# Fitting a minibinder to an HxlR family regulator

The surface this binder covers is mostly helical. It belongs to an HxlR family transcriptional regulator from Alphaproteobacteria, and it combines a leucine-rich stretch, a second hydrophobic patch around a phenylalanine, and a scattering of charged side chains, most of them acidic.

The target sequence: MLDIKPDPYAALCPSRQIIAVIGDKWSLLIIPLLLDGPMRNAELMRAIEGISQKMLTQTLKRLEDYNLVTRRDYGEVPPRVDYRLSPLGHSLAAVISSLDNWVIENFEDMTRKQSHA

The starting binder, with 64 residues and three helices: SEEQAEKYEKFYATVEKLAAEGNEVAAEFVRKFRENGFEKYLASPPKYIVFMKQGMFEILESLQ

Structure prediction before any mutation:
């Protein structure tokens, strides 16, 4: 019997789910931003230049759907809602930090002008 | 940390070089960094990191 291993190109593969998160620049900014504690929607909007409200809402919903972020509604008037990393979200933040370190360390090489082919 | 700060300093020096070579995205990042001041971003390390990351993403995208 063949072992079934994740295929990152299959739509239902767990590896493909994480690629969808890692391949999204807004997720890669939101997750580290939440490391110091919960943030409200407006605070995230101010911290991430150029993100639209629609994009922030869609990204937060995706992160919540993957159990990386927890949304808390305090039930107040006016509404008070914040977002925080789940334990799974914190573990992913460590992976993201390692990737960031790699990019920073190689940034000069990645930006070096190349001959046109 | 002190080691992390050195890495971000090297990153910024590369951005200044790209700006001097005519990369407009890099030039805009340098302008924003100088105008907003070091102190505004140091009040929150995560916000500082995100600002630097966002510049990094935008500059890399500009080179495609």

Each round makes one or more swaps in the current lead, the best binder so far. All the structures here are predictions, and each outcome is computed from the modelled interface rather than measured.

## Round 1: Ile59→Met and Leu60→Arg

What do two neighbouring swaps on helix 3 do? Predicted binding is weaker. Met59 keeps isoleucine's contact with the target's Phe107, but Arg60 gives up leucine's hold on target Phe107 and Met110. A charged side chain probably suits this oily patch poorly, though neither swap is tested alone.

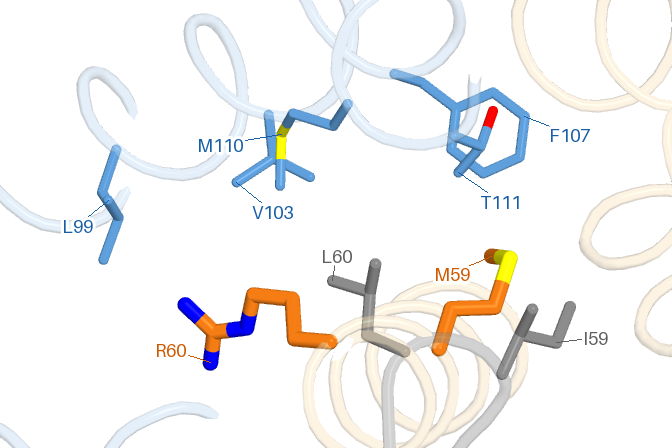
Leu60→Arg and Ile59→Met near target Phe107 and Met110, with old side chains gray, new ones orange and target residues blue. Here and below, any dashes link polar atoms that lie close in one sampled model; the text follows the consensus of the predictions, so the two can differ.

## Round 2: Ser44→Asp

Does a negative charge in a binder loop matter? Computed binding stays about level. Neither serine nor aspartate makes a lasting contact with the target here, and the current lead keeps Ser44.

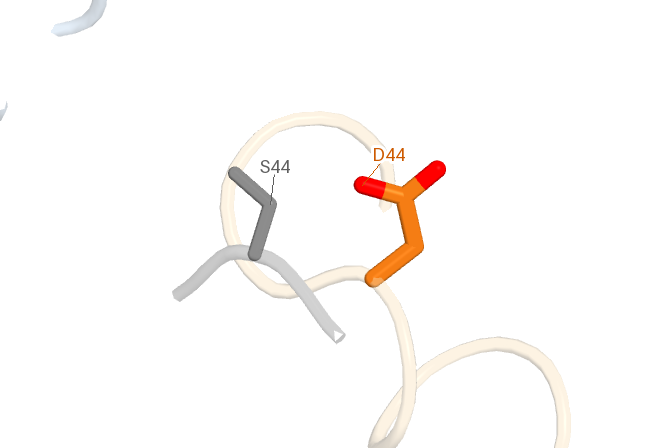
Ser44→Asp, with no target residue near enough to draw.

## Round 3: Lys7→Arg, Tyr8→Glu, Thr14→Lys and Val50→Ala

How do three swaps on helix 1 and one on helix 3 fare? They bring a predicted loss. Beforehand, Lys7 pairs with target Glu105, Tyr8 lies against target Ile104, Thr14 meets target Phe107 and Glu108, and Val50 covers target Leu29 and Leu33. The variant cannot be placed reliably on the target, so the cause stays open.

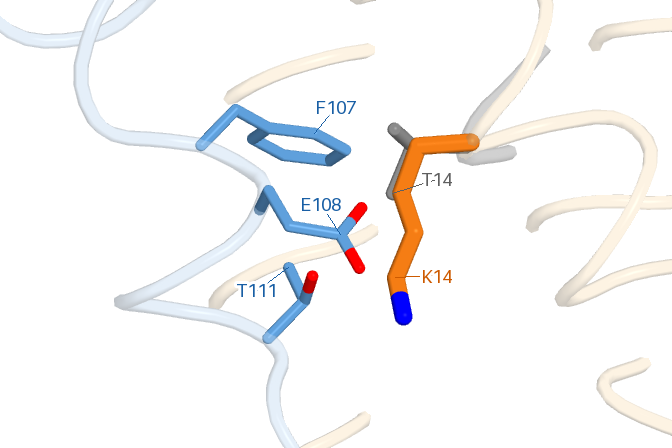
Thr14→Lys beside target Phe107, Glu108 and Thr111.

## Round 4: Pro46→Ala

What happens when alanine replaces the proline early in helix 3? Predicted binding is essentially unchanged. Ala46 touches the target's Leu33 and Asp36 as proline does, and adds a backbone hydrogen bond to that aspartate, plausibly through the amide hydrogen that proline lacks. The bond brings no clear benefit, and Pro46 stays.

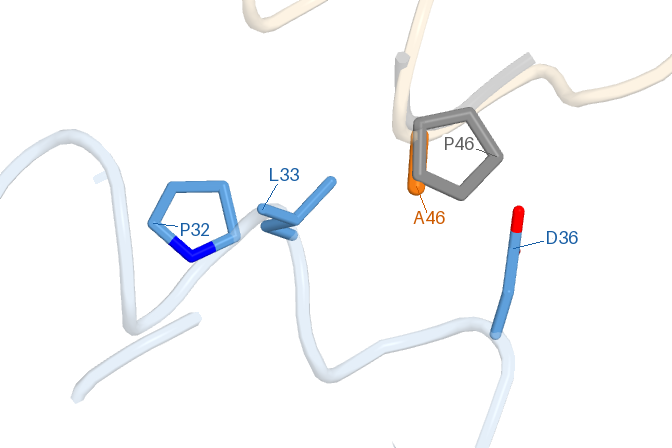
Pro46→Ala with target Pro32, Leu33 and Asp36.

## Round 5: Val15→Ile, Glu21→Asp, Leu60→Val and Glu61→His

What about two swaps each on helices 1 and 3? Computed binding goes down. Ile15 and Val60 only graze the target's Phe107, where their predecessors sit snugly, and His61 loses glutamate's salt bridge to target Lys25. Position 21 is out of contact either way. Looser packing and the missing charge pair may both contribute.

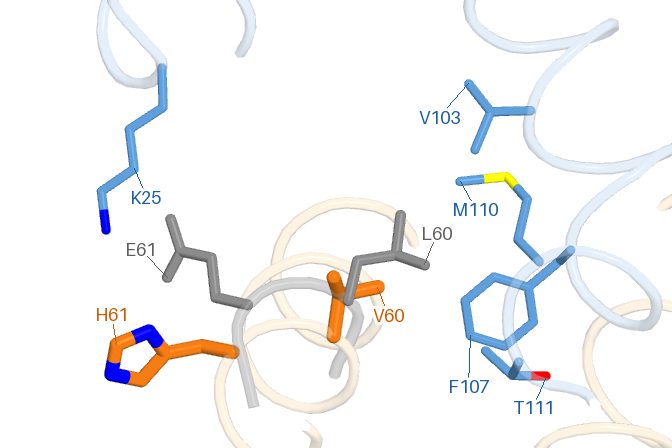
Leu60→Val and Glu61→His with target Lys25, Phe107 and Met110.

## Round 6: Lys53→Met and Glu61→Lys

How does helix 3 respond to rearranged charges? The result is a predicted loss. Lys53 forms a salt bridge with target Asp100 and a hydrogen bond to the backbone of target Leu28. Methionine fills the same area but makes neither bond. Lys61 also loses the pairing with target Lys25, although the binder's Glu58 takes it over.

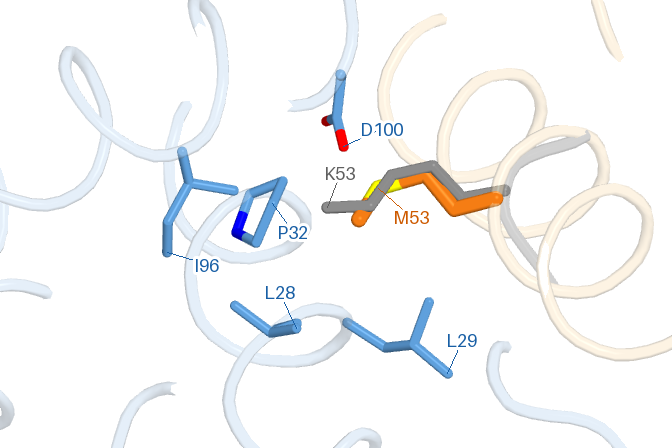
Lys53→Met among target Leu28, Leu29 and Asp100.

## Round 7: Thr14→Asn and Leu60→Trp

What comes of an amide on helix 1 and a large ring on helix 3? Predicted binding weakens. Asn14 loses threonine's contact with target Phe107 and just brushes target Glu108. Trp60, despite its bulk, only skims the target's Phe107, Met110 and Thr111. Arginine, valine and tryptophan all make poorer contact than leucine here, suggesting that shape matters alongside hydrophobicity.

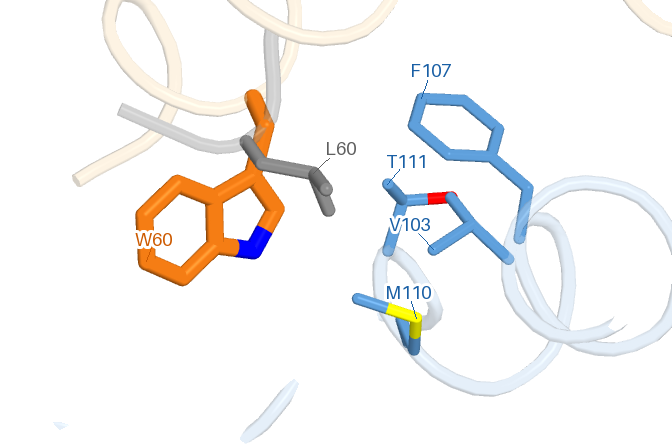
Leu60→Trp near target Phe107, Met110 and Thr111.

## Round 8: Leu18→Phe and Val50→Ser

And if helix 1 gains a ring while helix 3 gains a hydroxyl? Computed binding falls. Leu18 ordinarily rests on target Thr111, and Val50 on target Leu29 and Leu33. Serine may be too polar for those leucines, or phenylalanine too bulky for its spot, but the modelled complex is too uncertain to tell.

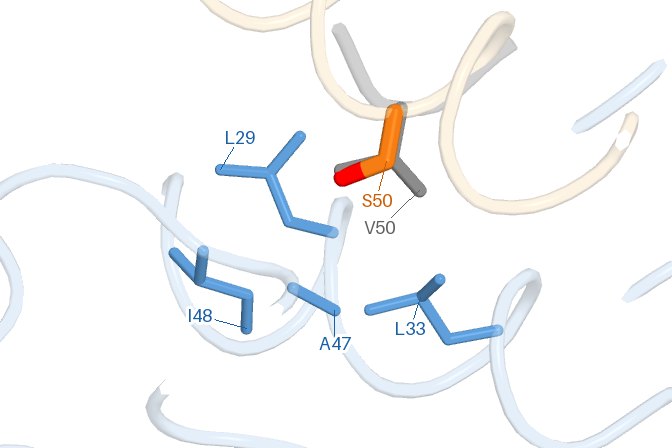
Val50→Ser with target Leu29, Leu33 and Ile48.

## Round 9: Thr14→Lys and Met56→Arg

What does added positive charge on helices 1 and 3 do? It produces a large predicted loss. In the current lead, Thr14 meets target Phe107 and Glu108, while Met56 nestles against target Val103 and Phe107. Burying arginine there could be costly, though the variant has no dependable placement to confirm it.

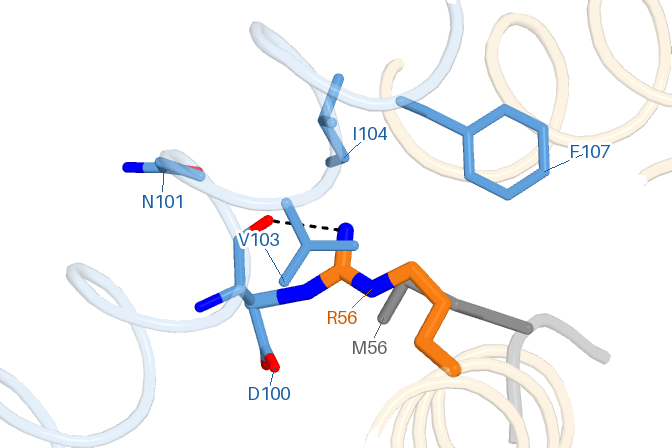
Met56→Arg near target Val103, Ile104 and Phe107.

## Round 10: Gln4→Arg and Thr14→Lys

What if both new charges go on helix 1? Predicted binding is stronger, and this becomes the current lead. Position 4 trades a hydrogen bond with target Asn101 for a salt bridge to target Asp36 and contact with target Leu35. Lys14 keeps threonine's contacts and adds hydrogen bonds to the backbone of target Ile104 and Glu105.

Long, positive side chains seem suited to these acidic surroundings, offering both a greasy stem and a polar tip. The outcome also suggests that Lys14's companions drive the losses in rounds 3 and 9.

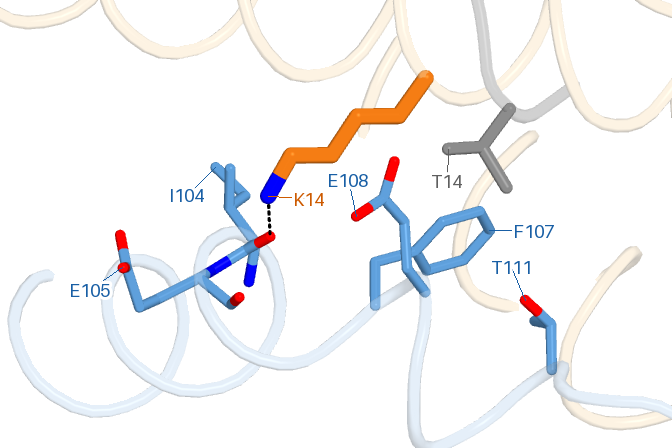
Thr14→Lys with target Ile104, Glu105, Phe107 and Glu108.

## Round 11: Lys47→Ala

Does trimming a lysine on helix 3 register? Yes, as a predicted loss. Lys47 makes only glancing contact with the target's Leu33 and Ala47, and the new alanine still brushes that leucine. Farther off, the binder's Lys7 loses its contacts with target Ser97, Asn101 and Ile104. The local change explains little.

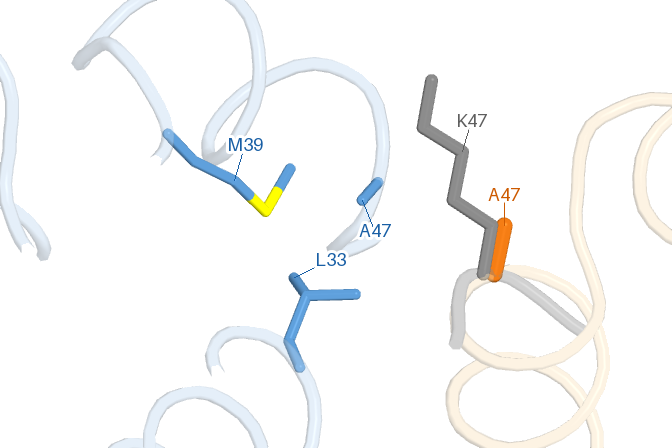
Lys47→Ala near the target's Leu33, Met39 and Ala47.

## Round 12: Tyr8→Thr and Gln54→His

How do threonine on helix 1 and histidine on helix 3 perform? Computed binding drops sharply. Tyr8 hydrogen-bonds to target Asp100 and leans on target Ile104. Gln54 fits among the target's Leu29, Ile48 and Glu49, bonding to that glutamate's backbone. The replacements may lack the reach or geometry for these jobs, but their positions cannot be modelled with confidence.

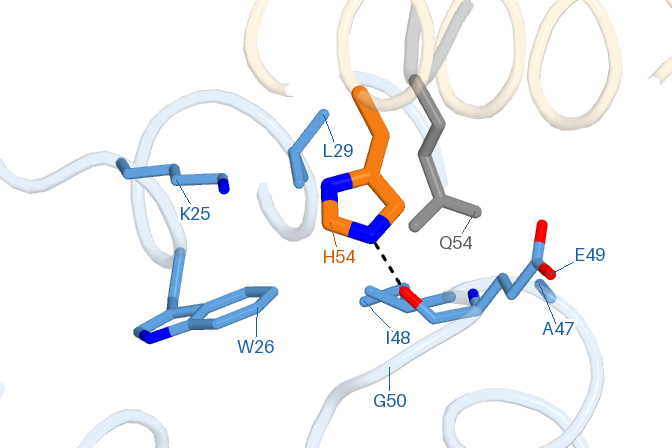
Gln54→His among target Leu29, Ile48 and Glu49.

## Round 13: Lys7→Gln, Lys47→Ala, Val50→Ala and Phe57→Met

What follows from smaller side chains on helices 1 and 3? Computed binding goes up, and all four swaps enter the current lead. Gln7 gives up lysine's hydrogen bonds to target Ser97 and Asn101, and the binder's Ala47 only grazes target Leu33. Ala50 keeps target Leu33 but loses target Ile48. Met57 keeps target Lys25 and Leu29, while the binder's Lys53 takes over the packing against target Leu28.

These mostly lighter contacts do not explain the gain. Lys47→Ala is a predicted loss alone, so its companions may offset or alter its effect.

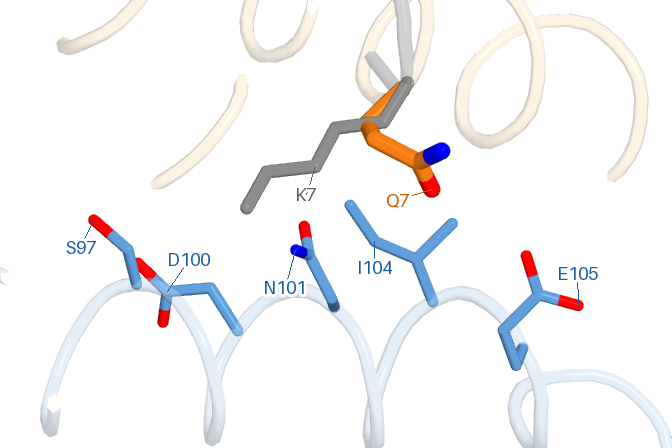
Lys7→Gln with target Ser97, Asn101, Ile104 and Glu105.

## Round 14: Lys53→Leu and Met57→Glu

What if helix 3 sheds a positive charge and takes on a negative one? Predicted binding is much weaker. Leu53 touches target Leu29 and Pro32 but lacks lysine's bonds to target Asp100 and Leu28. Glu57 loses target Leu29 and meets target Lys25 without forming a salt bridge. Together with round 6, this suggests that Lys53's charged tip matters.

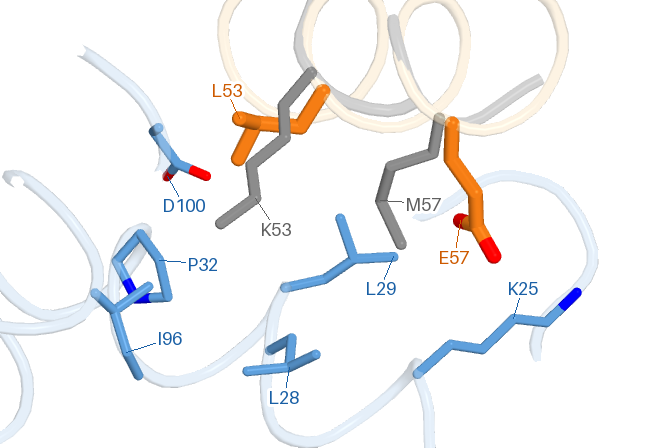
Lys53→Leu and Met57→Glu with target Lys25, Leu29, Pro32 and Asp100.

## Round 15: Lys32→Arg

Does it matter which positive residue sits here on helix 2? It does: arginine gives a predicted gain and joins the current lead. Both residues form a salt bridge with target Glu49, but arginine's broad tip may offer better geometry. Elsewhere, the binder's Arg4 regains its bridge to target Asp36, Pro46 meets target Met39 and Ile49 meets target Leu33, so a small shift in seating could contribute.

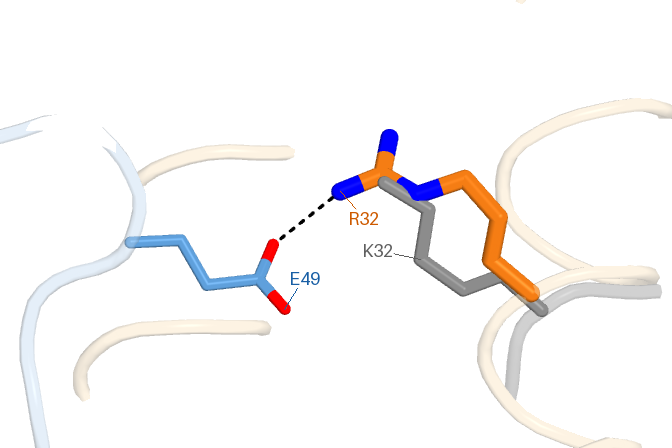
Lys32→Arg beside target Glu49.

## Round 16: Tyr48→Phe

What does removing a hydroxyl from helix 3 change? Computed binding holds roughly steady. Neither ring has a stable target contact. Hydrogen bonds appear from the binder's Tyr8 to target Asp100 and from its Tyr41 to target Glu49, without evident benefit, and Tyr48 stays.

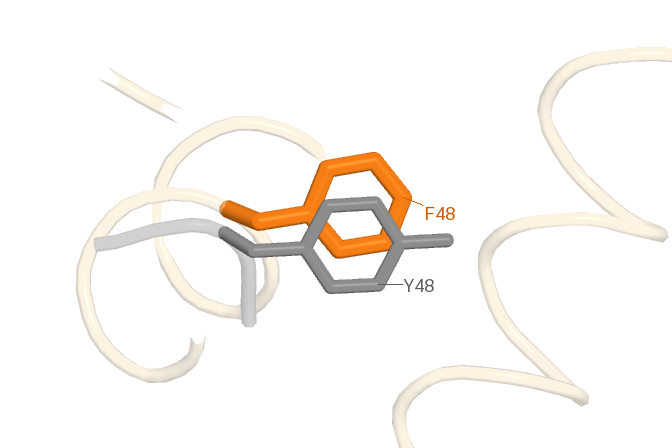
Tyr48→Phe, with no target residue close enough to show.

## Round 17: Tyr8→Ala and Ser44→Asp

How does the loop aspartate fare alongside an alanine on helix 1? The pair is a predicted loss. Asp44 now finds a salt bridge with the target's Arg46, but Ala8 loses tyrosine's contact with target Ile104. Since Ser44→Asp is neutral in round 2, albeit in an earlier design, the missing ring is the likelier cause.

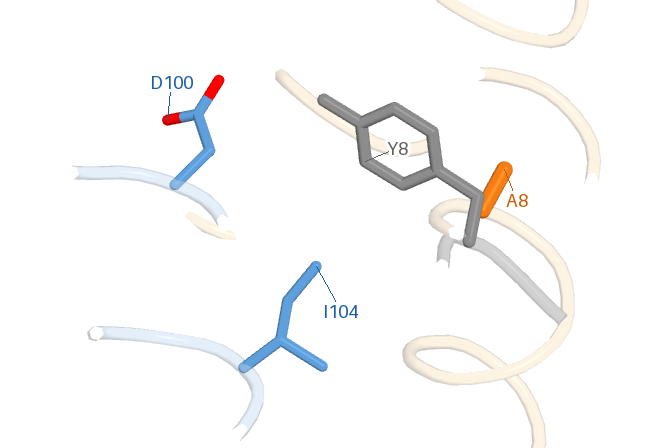
Tyr8→Ala near target Asp100 and Ile104.

## Round 18: Phe11→Leu, Lys17→Ile, Met57→Gln and Leu63→Gly

Where do these swaps along helices 1 and 3 take the design? Computed binding goes down steeply. Leu11 retains the contacts with target Ile104 and Phe107. However, Ile17 loses the salt bridge to target Glu108, Gln57 sits only loosely by target Lys25 and Leu29, and Gly63 lets go of target Thr111. These losses may add up, and glycine could also fray the helix.

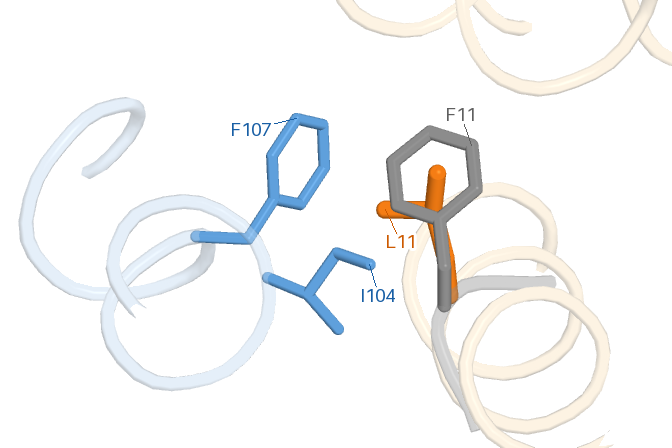
Phe11→Leu with target Ile104 and Phe107.

## Round 19: Glu2→Pro, Tyr48→Phe, Met52→Ala and Glu61→Asp

What about a proline early in helix 1 and three swaps on helix 3? The predicted loss is large. None of these positions holds a lasting target contact in the current lead or the variant, so direct contacts cannot explain it. The binder's shape may shift, since its Arg4, Gln7 and Pro46 lose contacts with target Pro32, Asn101 and Met39, respectively.

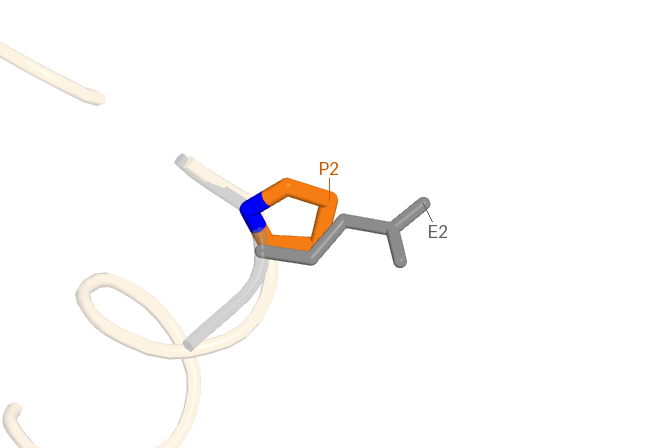
Glu2→Pro, with no target residue within drawing range.

## The resulting binder

The best design overall comes from round 15. It carries Gln4→Arg, Lys7→Gln, Thr14→Lys, Lys32→Arg, Lys47→Ala, Val50→Ala and Phe57→Met. Its predicted binding is far stronger than the starting binder's, and its interface is modelled with confidence.

Its sequence: SEERAEQYEKFYAKVEKLAAEGNEVAAEFVRRFRENGFEKYLASPPAYIAFMKQGMMEILESLQ

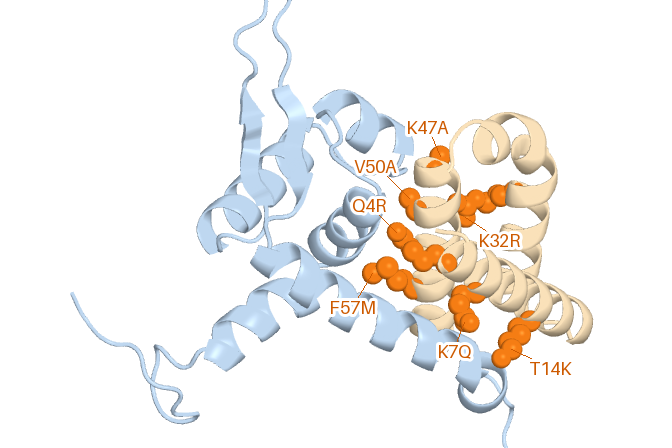
The whole final complex, with the target pale blue, the binder pale orange and side chains that differ from the start as orange spheres.

## What this target wants from a binder

The predictions favor hydrophobic cover for the target's Val103, Ile104, Phe107, Met110 and Thr111. Binder helix 1 supplies Tyr8, Phe11, Val15 and Leu18, and helix 3 supplies Met56, Ile59, Leu60 and Leu63. Over the target's Leu29 and Leu33, the binder's Ile49, small Ala50 and flexible Met57 appear sufficient.

They also favor long, positive side chains facing the target's acids: Arg4 at target Asp36, Lys53 at target Asp100, Lys14 and Lys17 around target Glu108, and Arg32 at target Glu49, whose backbone also bonds to the binder's Gln54. Only Arg32 has a predicted gain isolated by a single swap.

The modelled losses argue against putting charge at binder positions 56, 57 or 60, resizing Leu60, shrinking Tyr8 or making Lys53 hydrophobic, though each warning comes from combined swaps. Even residues that never settle against the target deserve care, since changing several together can make predicted binding much weaker.